# A nanobody against a carboxyltransferase domain protein

A lone tryptophan stands among the mostly charged and polar residues of this largely helical site. It belongs to the target, a CoA carboxyltransferase C-terminal domain-containing protein from Petrosaviidae, and the binder is a 113-residue nanobody. Every structure and binding outcome here is predicted, not measured.

Target sequence: MAAKGVIGKVVDWEESRAFFYRRLRRRVSEDALAKEVKEAAGEKLSHKSALESIMRWYLASKGSEGDSEKWNEDESFFAWKDDPKNYEKYLEELKAERVSKWFSHLAESSDVKALPNGLSLLLNKMHPSKREQVMDGLRQLLG

Starting nanobody: QVQLQESGGGLVQPGGSLRLSCAASGTTIRSKAMGWYRQAPGKERELVASILRFDVTAYAESVEGRFTISRDNVKNTLYLQMNSLKPEDTAMYYCRDELFGSWGQGTQVTVSS

The two are predicted to dock like this:
């Protein structure tokens, strides 16, 4: 594998491989989290919009909101992403909102009269722990 | 009760810009899923842009890159910045509280040469 020259610097084989793998890892990590955001939001969310959200969350966690230079620090991003506690709350709350929006849209449909019966059938077939999660979400929605 | 009032529509030439506003009362929009929809004559109302919890934004493919949804939590107002307008963007525009279906009255956008 040929070493790539850097302006004003000679980079050996091992440094070139490490640099390449770090950049690849960065891209892969960004894409993986962006996919999770798109799935959680449930909207037709572009990759760009997902990354913008991730950047805001990351920078806010560092106290650097709006500082795009901090976004480019690969190792700090890897450390942040490697601990799901740094972003999992965002994903879980987006999922809850998506489900709530879906129920609201059903309530507007011509099938609104069927909604209580349909929900009852679904809840009766759920595992009890998942059913309780759904009930907690419904209580929050209804107030 | 939630009330939504759209404004900022008008007549504009192709390539022009408009900013639509949606003033909300009876609730805060800060953490709510909100959307902009449009309806052209003879067509179904279609989603144009959404802003979700944590300000996650989504756009219809036909407007991505040209339109920007945002909100001002101090003014409790949702915005749609529309740039590079095309005749195909001509429609009545509505804002909506996505969780319980509140709609505004709509504001007309007309793009004609």
């Amino acid at each position: 594998m040929a070493a790539k020259g850097v302006i004003g610097k000679v980079v050996d084989w091992e440094e070139s491989r490490a640099f390449f793998y770090r950049r690849l890892r960065r891209r892969v990590s960004e894409d993986a989290l962006a996919k999770e955001v798109k799935e959680a939001a449930g909207e037709k969310l572009s990759h760009k919009s997902a990354l913008e959200s991730i950047m805001r969350w990351y920078l806010a966690s560092k106290g650097s909101e709006g500082d795009s230079e901090k976004w480019n620090e690969d190792e700090s991003f890897f450390a942040w992403k490697d601990d799901p506690k740094n972003y999992e709350k965002y994903l879980e709350e987006l999922k809850a909102e998506r489900v709530s929006k879906w129920f609201s849209h059903l309530a507007e449909s011509s099938d609104v009269k069927a909604l209580p019966n349909g929900l009852s059938l679904l809840l009766n077939k759920m595992h009890p722990s998942k059913r309780e999660q759904v009930m907690d979400g419904l209580r929050q929605l209804l107030g | 009760q939630v009330q939504l009032q759209e404004s900022g529509g008008g007549l504009v030439q192709p390539g022009g810009s408009l900013r639509l506003s949606c003033a909300a009362s009876g609730t805060t929009i800060r953490s709510k899923a909100m959307g902009w929809y449009r309806q052209a004559p003879g067509k179904e109302r279609e989603l144009v842009a959404s802003i979700l919890r944590f300000d996650v934004t989504a756009y219809a493919e036909s407007v991505e890159g040209r339109f920007t949804i945002s909100r001002d939590n101090v003014k409790n107002t949702l915005y749609l910045q529309m740039n590079s307008l095309k005749p195909e963007d001509t429609a009545m525009y509505y804002c909506r509280d996505e969780l319980f279906g509140s709609w505004g009255q709509g504001t007309q956008v007309t793009v004609s040469s």

Numbering runs sequentially along each chain, without an antibody scheme. Replacements are always in the nanobody, and each round is compared with the reference, the leading design at that point. Replacements are carried forward only when the reference changes.

## The CDR loops along the helices

Round 1. What do Tyr59Ile in CDR2 and Leu99Val in CDR3 do?

Result: Predicted affinity falls. Leu99 rests against target Ser100 and Lys101 and makes a backbone hydrogen bond to Ser104, whereas the shorter valine only grazes Ser104, perhaps for lack of reach. Position 59 stays peripheral. Binder Leu52 gains contact with target Leu94, but Phe54 loses it, and backbone bonds to target Arg56 and Ser49 disappear.

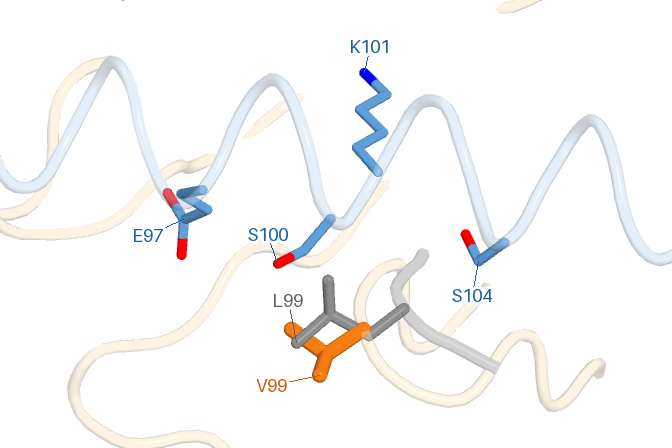
Leu99Val near target Glu97, Ser100, Lys101 and Ser104, with the old side chain gray, the new one orange and target residues blue. In every panel, a dashed line is a polar contact in that particular model; the text counts only contacts that most of the models share.

Round 2. How do Ser31Gln in CDR1, Arg53Asn in CDR2, and Arg96Asn and Phe100Tyr in CDR3 fare?

Result: Predicted binding is sharply reduced, and no reliable pose emerges. In the reference, Arg53 and Arg96 form salt bridges with target Glu93 and Glu108, which neutral asparagine cannot do. Ser31 and Phe100 only skim the target. No single replacement can be blamed.

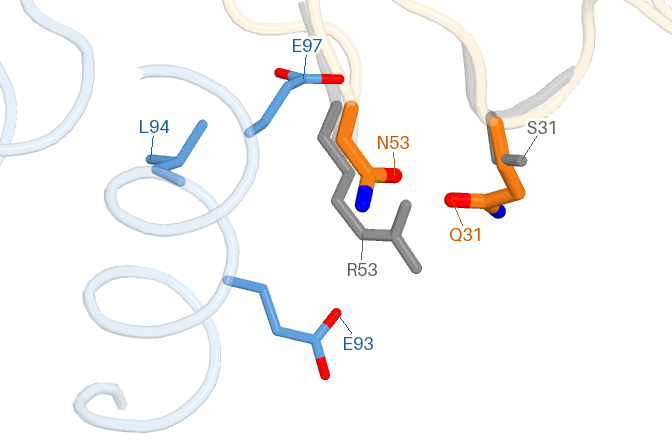
Arg53Asn and Ser31Gln overlaid on the reference pose, near target Glu93, Leu94 and Glu97.

Round 3. What follows from Ala33Trp in CDR1 and Phe54Val in CDR2?

Result: The modelled interface deteriorates greatly, leaving the placement uncertain. Ala33 sits against target Glu97, where tryptophan may not fit. Valine probably cannot cover target Tyr90, Glu93 and Leu94 as the Phe54 ring does.

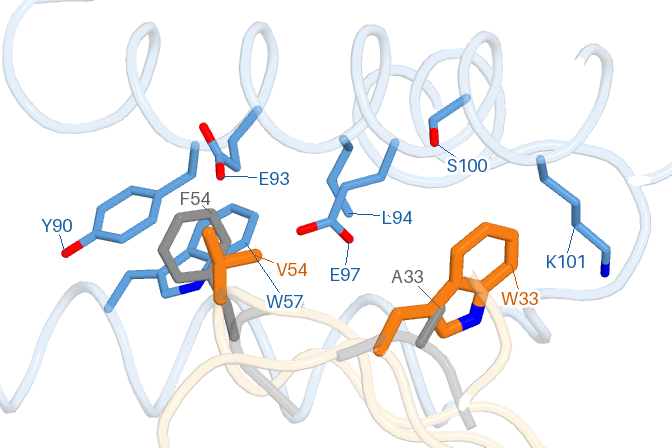
Phe54Val and Ala33Trp near target Trp57, Tyr90, Leu94 and Glu97.

Round 4. What about Ser50Gly and Leu52Pro in CDR2, with Phe100Val and Gly101Tyr in CDR3?

Result: The variant is predicted to bind far more weakly and has no dependable pose. Leu52 lies against target Ala41, while the other positions contribute little direct contact. Moving glycines and adding proline could change the shape of both loops.

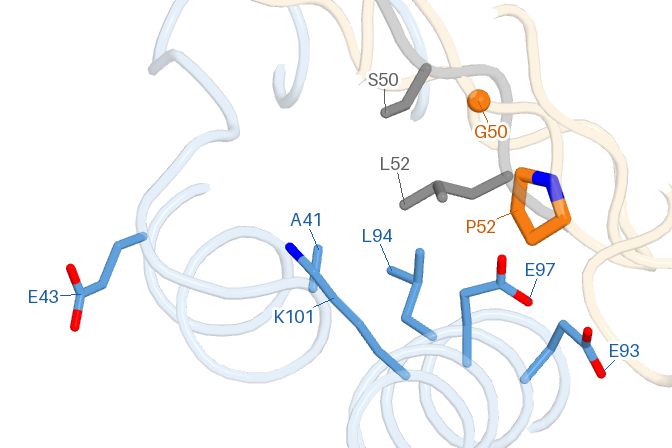
Leu52Pro and Ser50Gly near target Ala41, Leu94 and Glu97.

Round 5. How does the design respond to Leu52Trp, Phe54Leu and Asp55Thr in CDR2, plus Arg96Lys in CDR3?

Result: Predicted affinity falls steeply, and the pose is unresolved. Position 52 grows beside target Ala41, and position 54 loses its ring beside Tyr90. Asp55 bonds to target Arg56 through backbone. Lysine keeps the charge of Arg96 but may not reach both target His105 and Glu108. These effects cannot be separated.

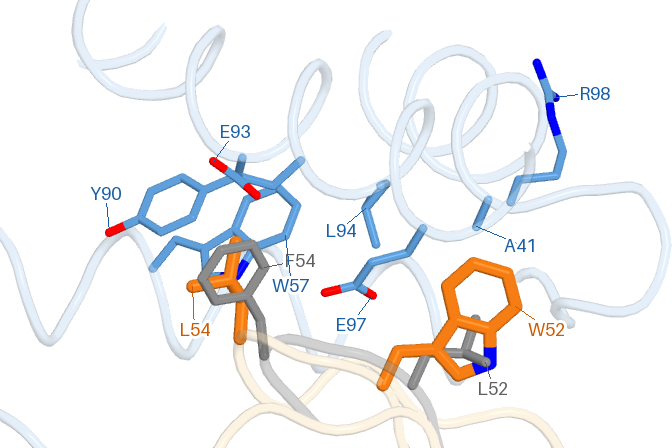
Phe54Leu and Leu52Trp near target Ala41, Trp57, Tyr90 and Leu94.

Round 6. What happens with Leu52Arg in CDR2 and Leu99His in CDR3?

Result: Predicted binding is much reduced, with no trustworthy placement. One leucine meets target Ala41, and the other meets Ser100 and Lys101. Polar substitutes may suit these close contacts poorly.

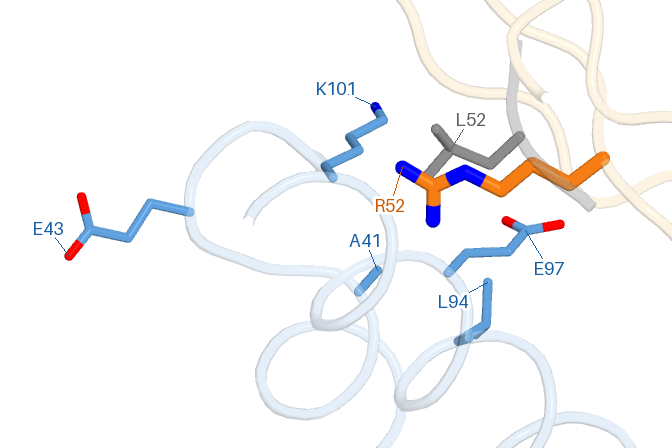
Leu52Arg near target Ala41, Leu94 and Lys101.

## The Glu93 and Ser104 regions

Round 7. What is the effect of Arg53Ala in CDR2 and Phe100Gly in CDR3?

Result: Predicted binding is essentially unchanged, so the reference stays. Ala53 gives up the salt bridge to target Glu93 but keeps the backbone bond to Glu97, and Gly100 still brushes Ser104. Binder Ala33 loses its bond to Glu97, while Leu52 and Phe54 lose contact with target Ala41 and Leu94, respectively. Even so, the Glu93 salt bridge appears dispensable.

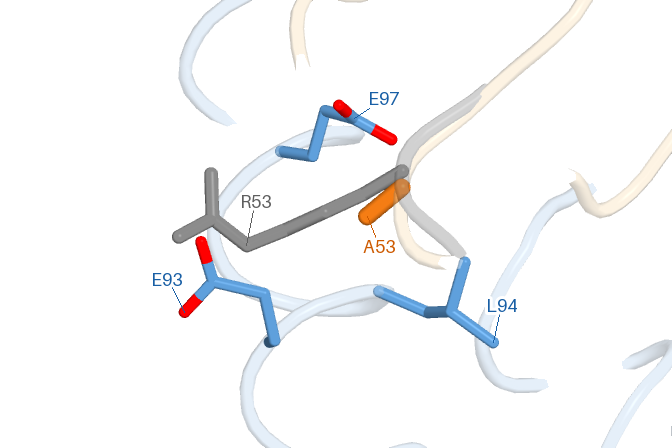
Arg53Ala near target Glu93, Leu94 and Glu97.

Round 8. And Ser50Leu in CDR2 with Phe100Trp in CDR3?

Result: The modelled interface deteriorates badly and no clear pose remains. Ser50 has no steady partner, and Phe100 only brushes target Ser104 and Glu108. Both side chains grow, but the contacts do not explain the loss.

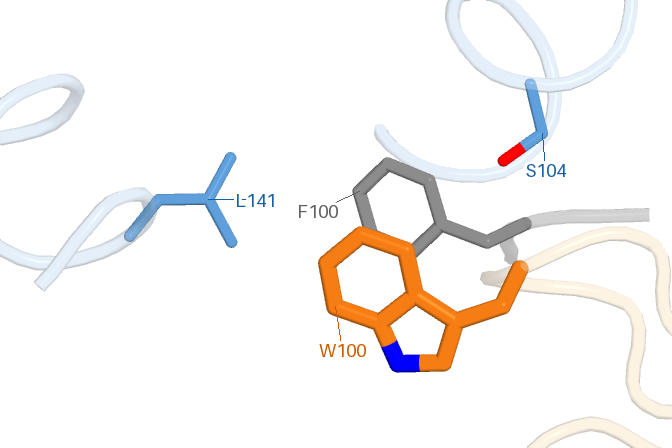
Phe100Trp with target Ser104 and Leu141.

## CDR2 and the Leu45 and Leu94 patch

Round 9. What comes of Asp55Asn and Val56Asp in CDR2, with Phe100Leu and Gly101His in CDR3?

Result: Predicted affinity falls a long way, and the binder cannot be placed reliably. Val56 nestles against target Leu45 and Leu94, where burying a carboxylate is probably costly. Asn55 also removes a negative charge near target Arg56, and the CDR3 replacements may contribute.

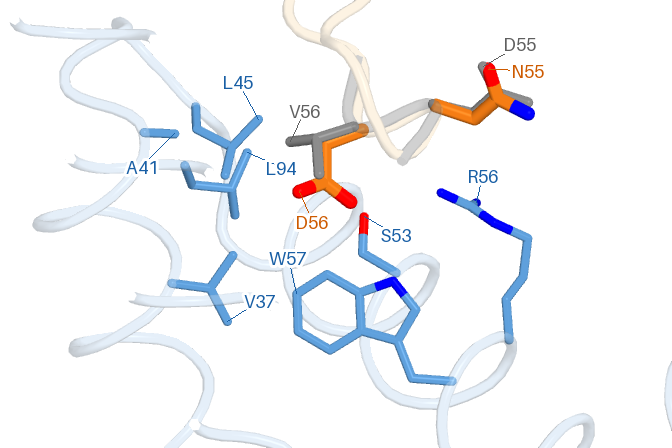
Val56Asp and Asp55Asn overlaid on the reference pose, near target Leu45, Arg56 and Leu94.

Round 10. How do Leu52Val and Val56Pro in CDR2 fare alongside Glu98Leu and Phe100Arg in CDR3?

Result: The design is predicted to bind much more weakly, without a settled pose. Proline could distort the loop beside target Leu45 and Leu94, and valine shortens the reach toward Ala41. Leucine cannot reproduce the side-chain hydrogen bonding of Glu98, which bonds to target His105.

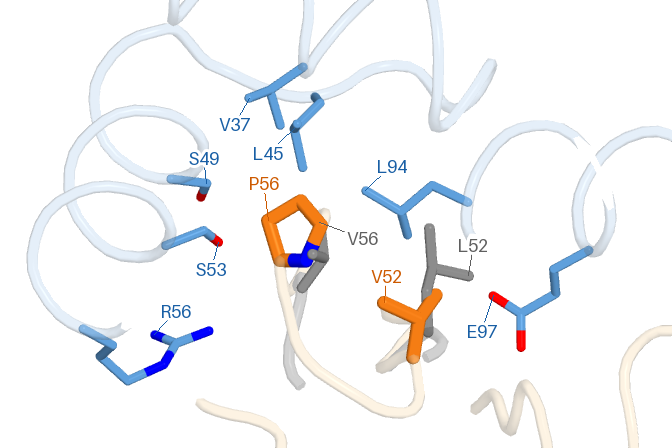
Val56Pro and Leu52Val overlaid on the reference pose, near target Leu45, Arg56 and Leu94.

Round 11. What do Arg53Tyr, Asp55Ser and Tyr59Leu in CDR2 do together with Leu99Gly in CDR3?

Result: Predicted binding is greatly reduced and the pose is in doubt. Glycine removes the side chain that meets target Ser100 and Lys101, a plausible cost. The simultaneous changes beside target Glu93, Arg56 and Lys44 prevent a firm attribution.

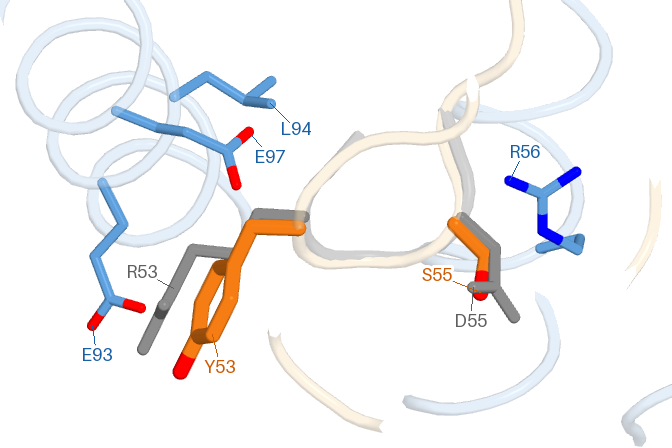
Arg53Tyr and Asp55Ser overlaid on the reference pose, near target Arg56, Glu93 and Glu97.

Round 12. What about Leu52Ile in CDR2 and Phe100Leu in CDR3?

Result: Predicted affinity falls sharply, with no convincing pose. Both positions stay hydrophobic, and the old contacts offer little explanation. Since position 100 accepts glycine in round 7, the altered branching at 52, beside target Ala41, is a possible cause.

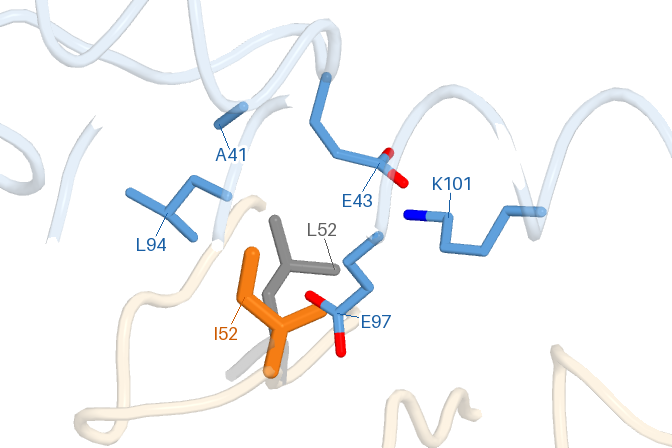
Leu52Ile overlaid on the reference pose, near target Ala41, Leu94 and Lys101.

Round 13. What follows from Ser50Leu and Ala58Gly, both in CDR2?

Result: The modelled interface deteriorates severely, and its geometry is uncertain. Glycine removes the methyl group that touches target Leu45. Ser50Leu also appears in round 8, hinting that bulk there disturbs the loop, though it is never tested alone.

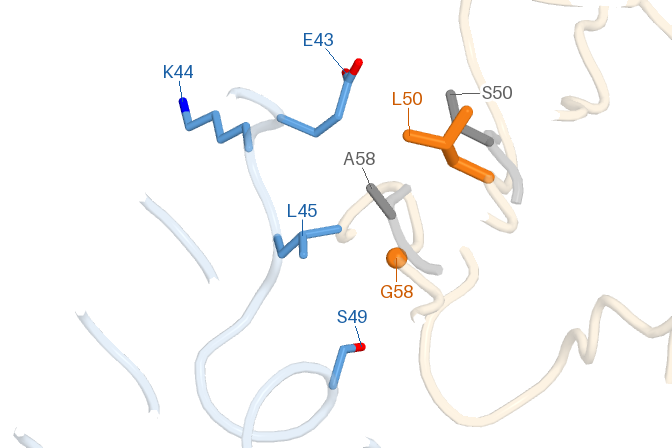
Ala58Gly and Ser50Leu near target Lys44, Leu45 and Ser49.

## CDR3 and the Lys101 stretch

Round 14. What is the effect of Glu98Asp and Leu99Ile, both in CDR3?

Result: Predicted affinity rises greatly, and this design becomes the reference. Glu98 lies along target Lys101 and bonds to His105. The shorter Asp98 trades that bond for a salt bridge to Lys101 and a backbone bond to Ser104. Ile99 shifts its packing from target Ser100 and Lys101 to Glu97, keeping its backbone bond to Ser104.

Framework Tyr37 now meets target His105, and binder Arg96 bonds to the backbone of Ser104. The pair seems to seat CDR3 more closely, though neither replacement can take the credit alone.

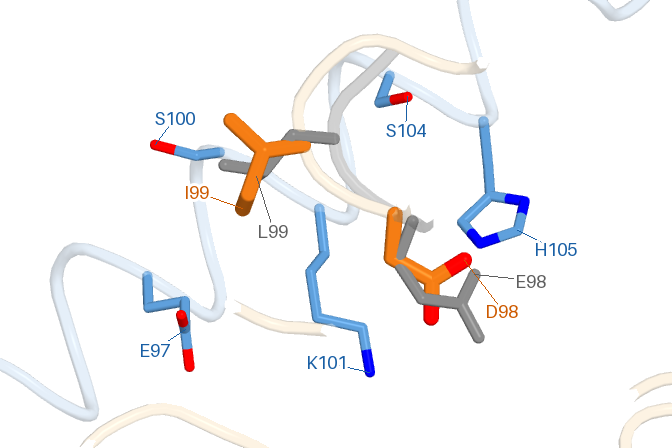
Glu98Asp and Leu99Ile near target Glu97, Lys101, Ser104 and His105.

## CDR2 between Leu45 and Tyr90

Round 15. How do Arg53Ile and Ala58Glu in CDR2 fare?

Result: Predicted binding is much reduced, and no pose is well supported. The pair removes the salt bridge to target Glu93 and puts a charge beside Leu45. That bridge looks dispensable in round 7, so the cause is unclear.

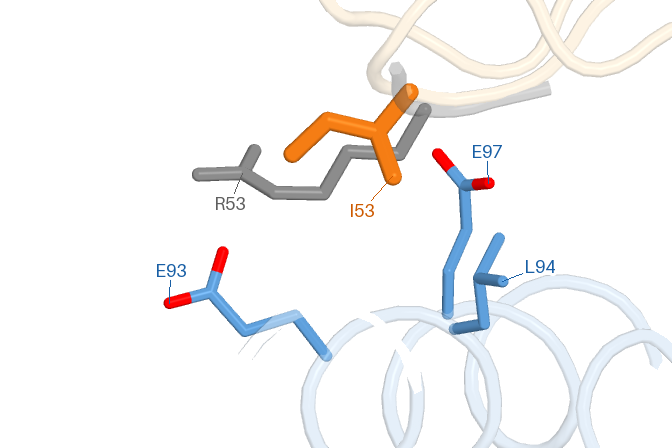
Arg53Ile overlaid on the reference pose, near target Glu93, Leu94 and Glu97.

Round 16. What happens with Ser31Gly in CDR1 and Phe54His in CDR2?

Result: This variant is predicted to bind far more weakly, with no secure placement. Ser31 only grazes target Glu97, while Phe54 in this reference contacts Trp57, Tyr90, Glu93 and Leu94. Histidine is a smaller, more polar ring and glycine adds flexibility, but the responsible change is unknown.

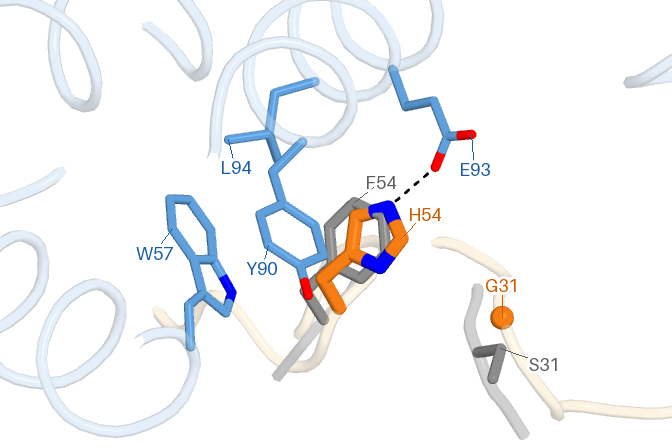
Phe54His and Ser31Gly near target Trp57, Tyr90, Glu93 and Leu94.

Round 17. What do Arg53Ile, Phe54His, Thr57Lys and Ala58Glu, all in CDR2, do together?

Result: The modelled interface improves, and this design becomes the reference. Ile53 exchanges the salt bridge for packing across target Glu93, Leu94 and Glu97. His54 leaves Leu94 but stays against Trp57 and Tyr90 and adds a hydrogen bond to Glu93. Lys57 keeps the backbone bond to target Ser49, and Glu58 still touches Leu45. Binder Leu52 gains contact with target Leu94, and framework Trp103 with Glu108.

All but Thr57Lys appear in the losing variants of rounds 15 and 16, so context matters. Ile53 and His54 may complement each other, one covering Leu94 while the other supplies a polar partner for Glu93. Lys57 may also offset the charge of Glu58.

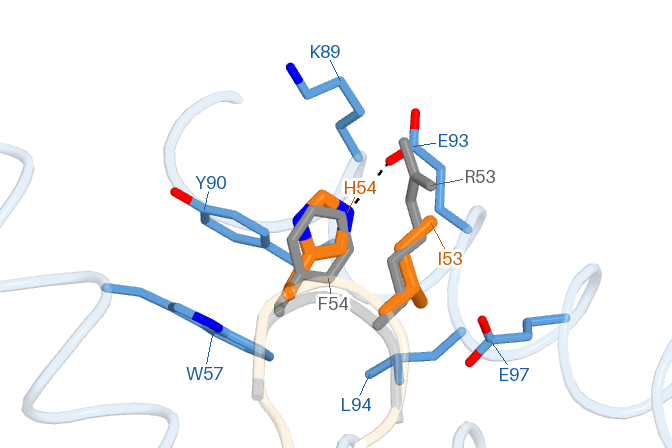
Phe54His and Arg53Ile near target Trp57, Tyr90, Glu93 and Leu94.

## What the target wants from a binder

The round 17 design is the best overall, carrying Arg53Ile, Phe54His, Thr57Lys, Ala58Glu, Glu98Asp and Leu99Ile. Its predicted binding is greatly improved over the start, although confidence in the modelled interface is only moderate.

Final nanobody: QVQLQESGGGLVQPGGSLRLSCAASGTTIRSKAMGWYRQAPGKERELVASILIHDVKEYAESVEGRFTISRDNVKNTLYLQMNSLKPEDTAMYYCRDDIFGSWGQGTQVTVSS

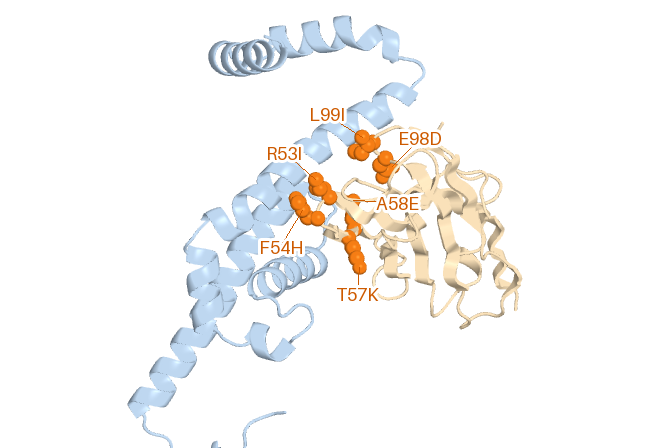
The final complex, with the target pale blue, the binder pale orange and side chains that differ from the start shown as orange spheres.

In CDR2, the predictions favor Leu52, Ile53 and Val56 as hydrophobic cover for target Leu94, and a ring at 54 against Trp57 and Tyr90. Histidine serves there in the company of Ile53, Lys57 and Glu58. Backbone bonds tie this loop to target Ser49, Arg56 and Glu97, and small Ala33 in CDR1 also meets Glu97.

In CDR3, they favor Arg96 reaching target His105 and Glu108, a short acidic residue at 98 beside Lys101, and isoleucine at 99 against Glu97. The Asp98 salt bridge is absent from the final model, but its packing and its backbone bond to Ser104 persist. Framework Tyr37, Glu64 and Trp103 extend the interface.

The predictions discourage replacing Leu52, adding bulk at 33 or 50, removing the ring at 54, putting charge or proline at 56, and shrinking 99. All of these are tested only in combinations, so they remain cautions, and neighboring positions are best judged together.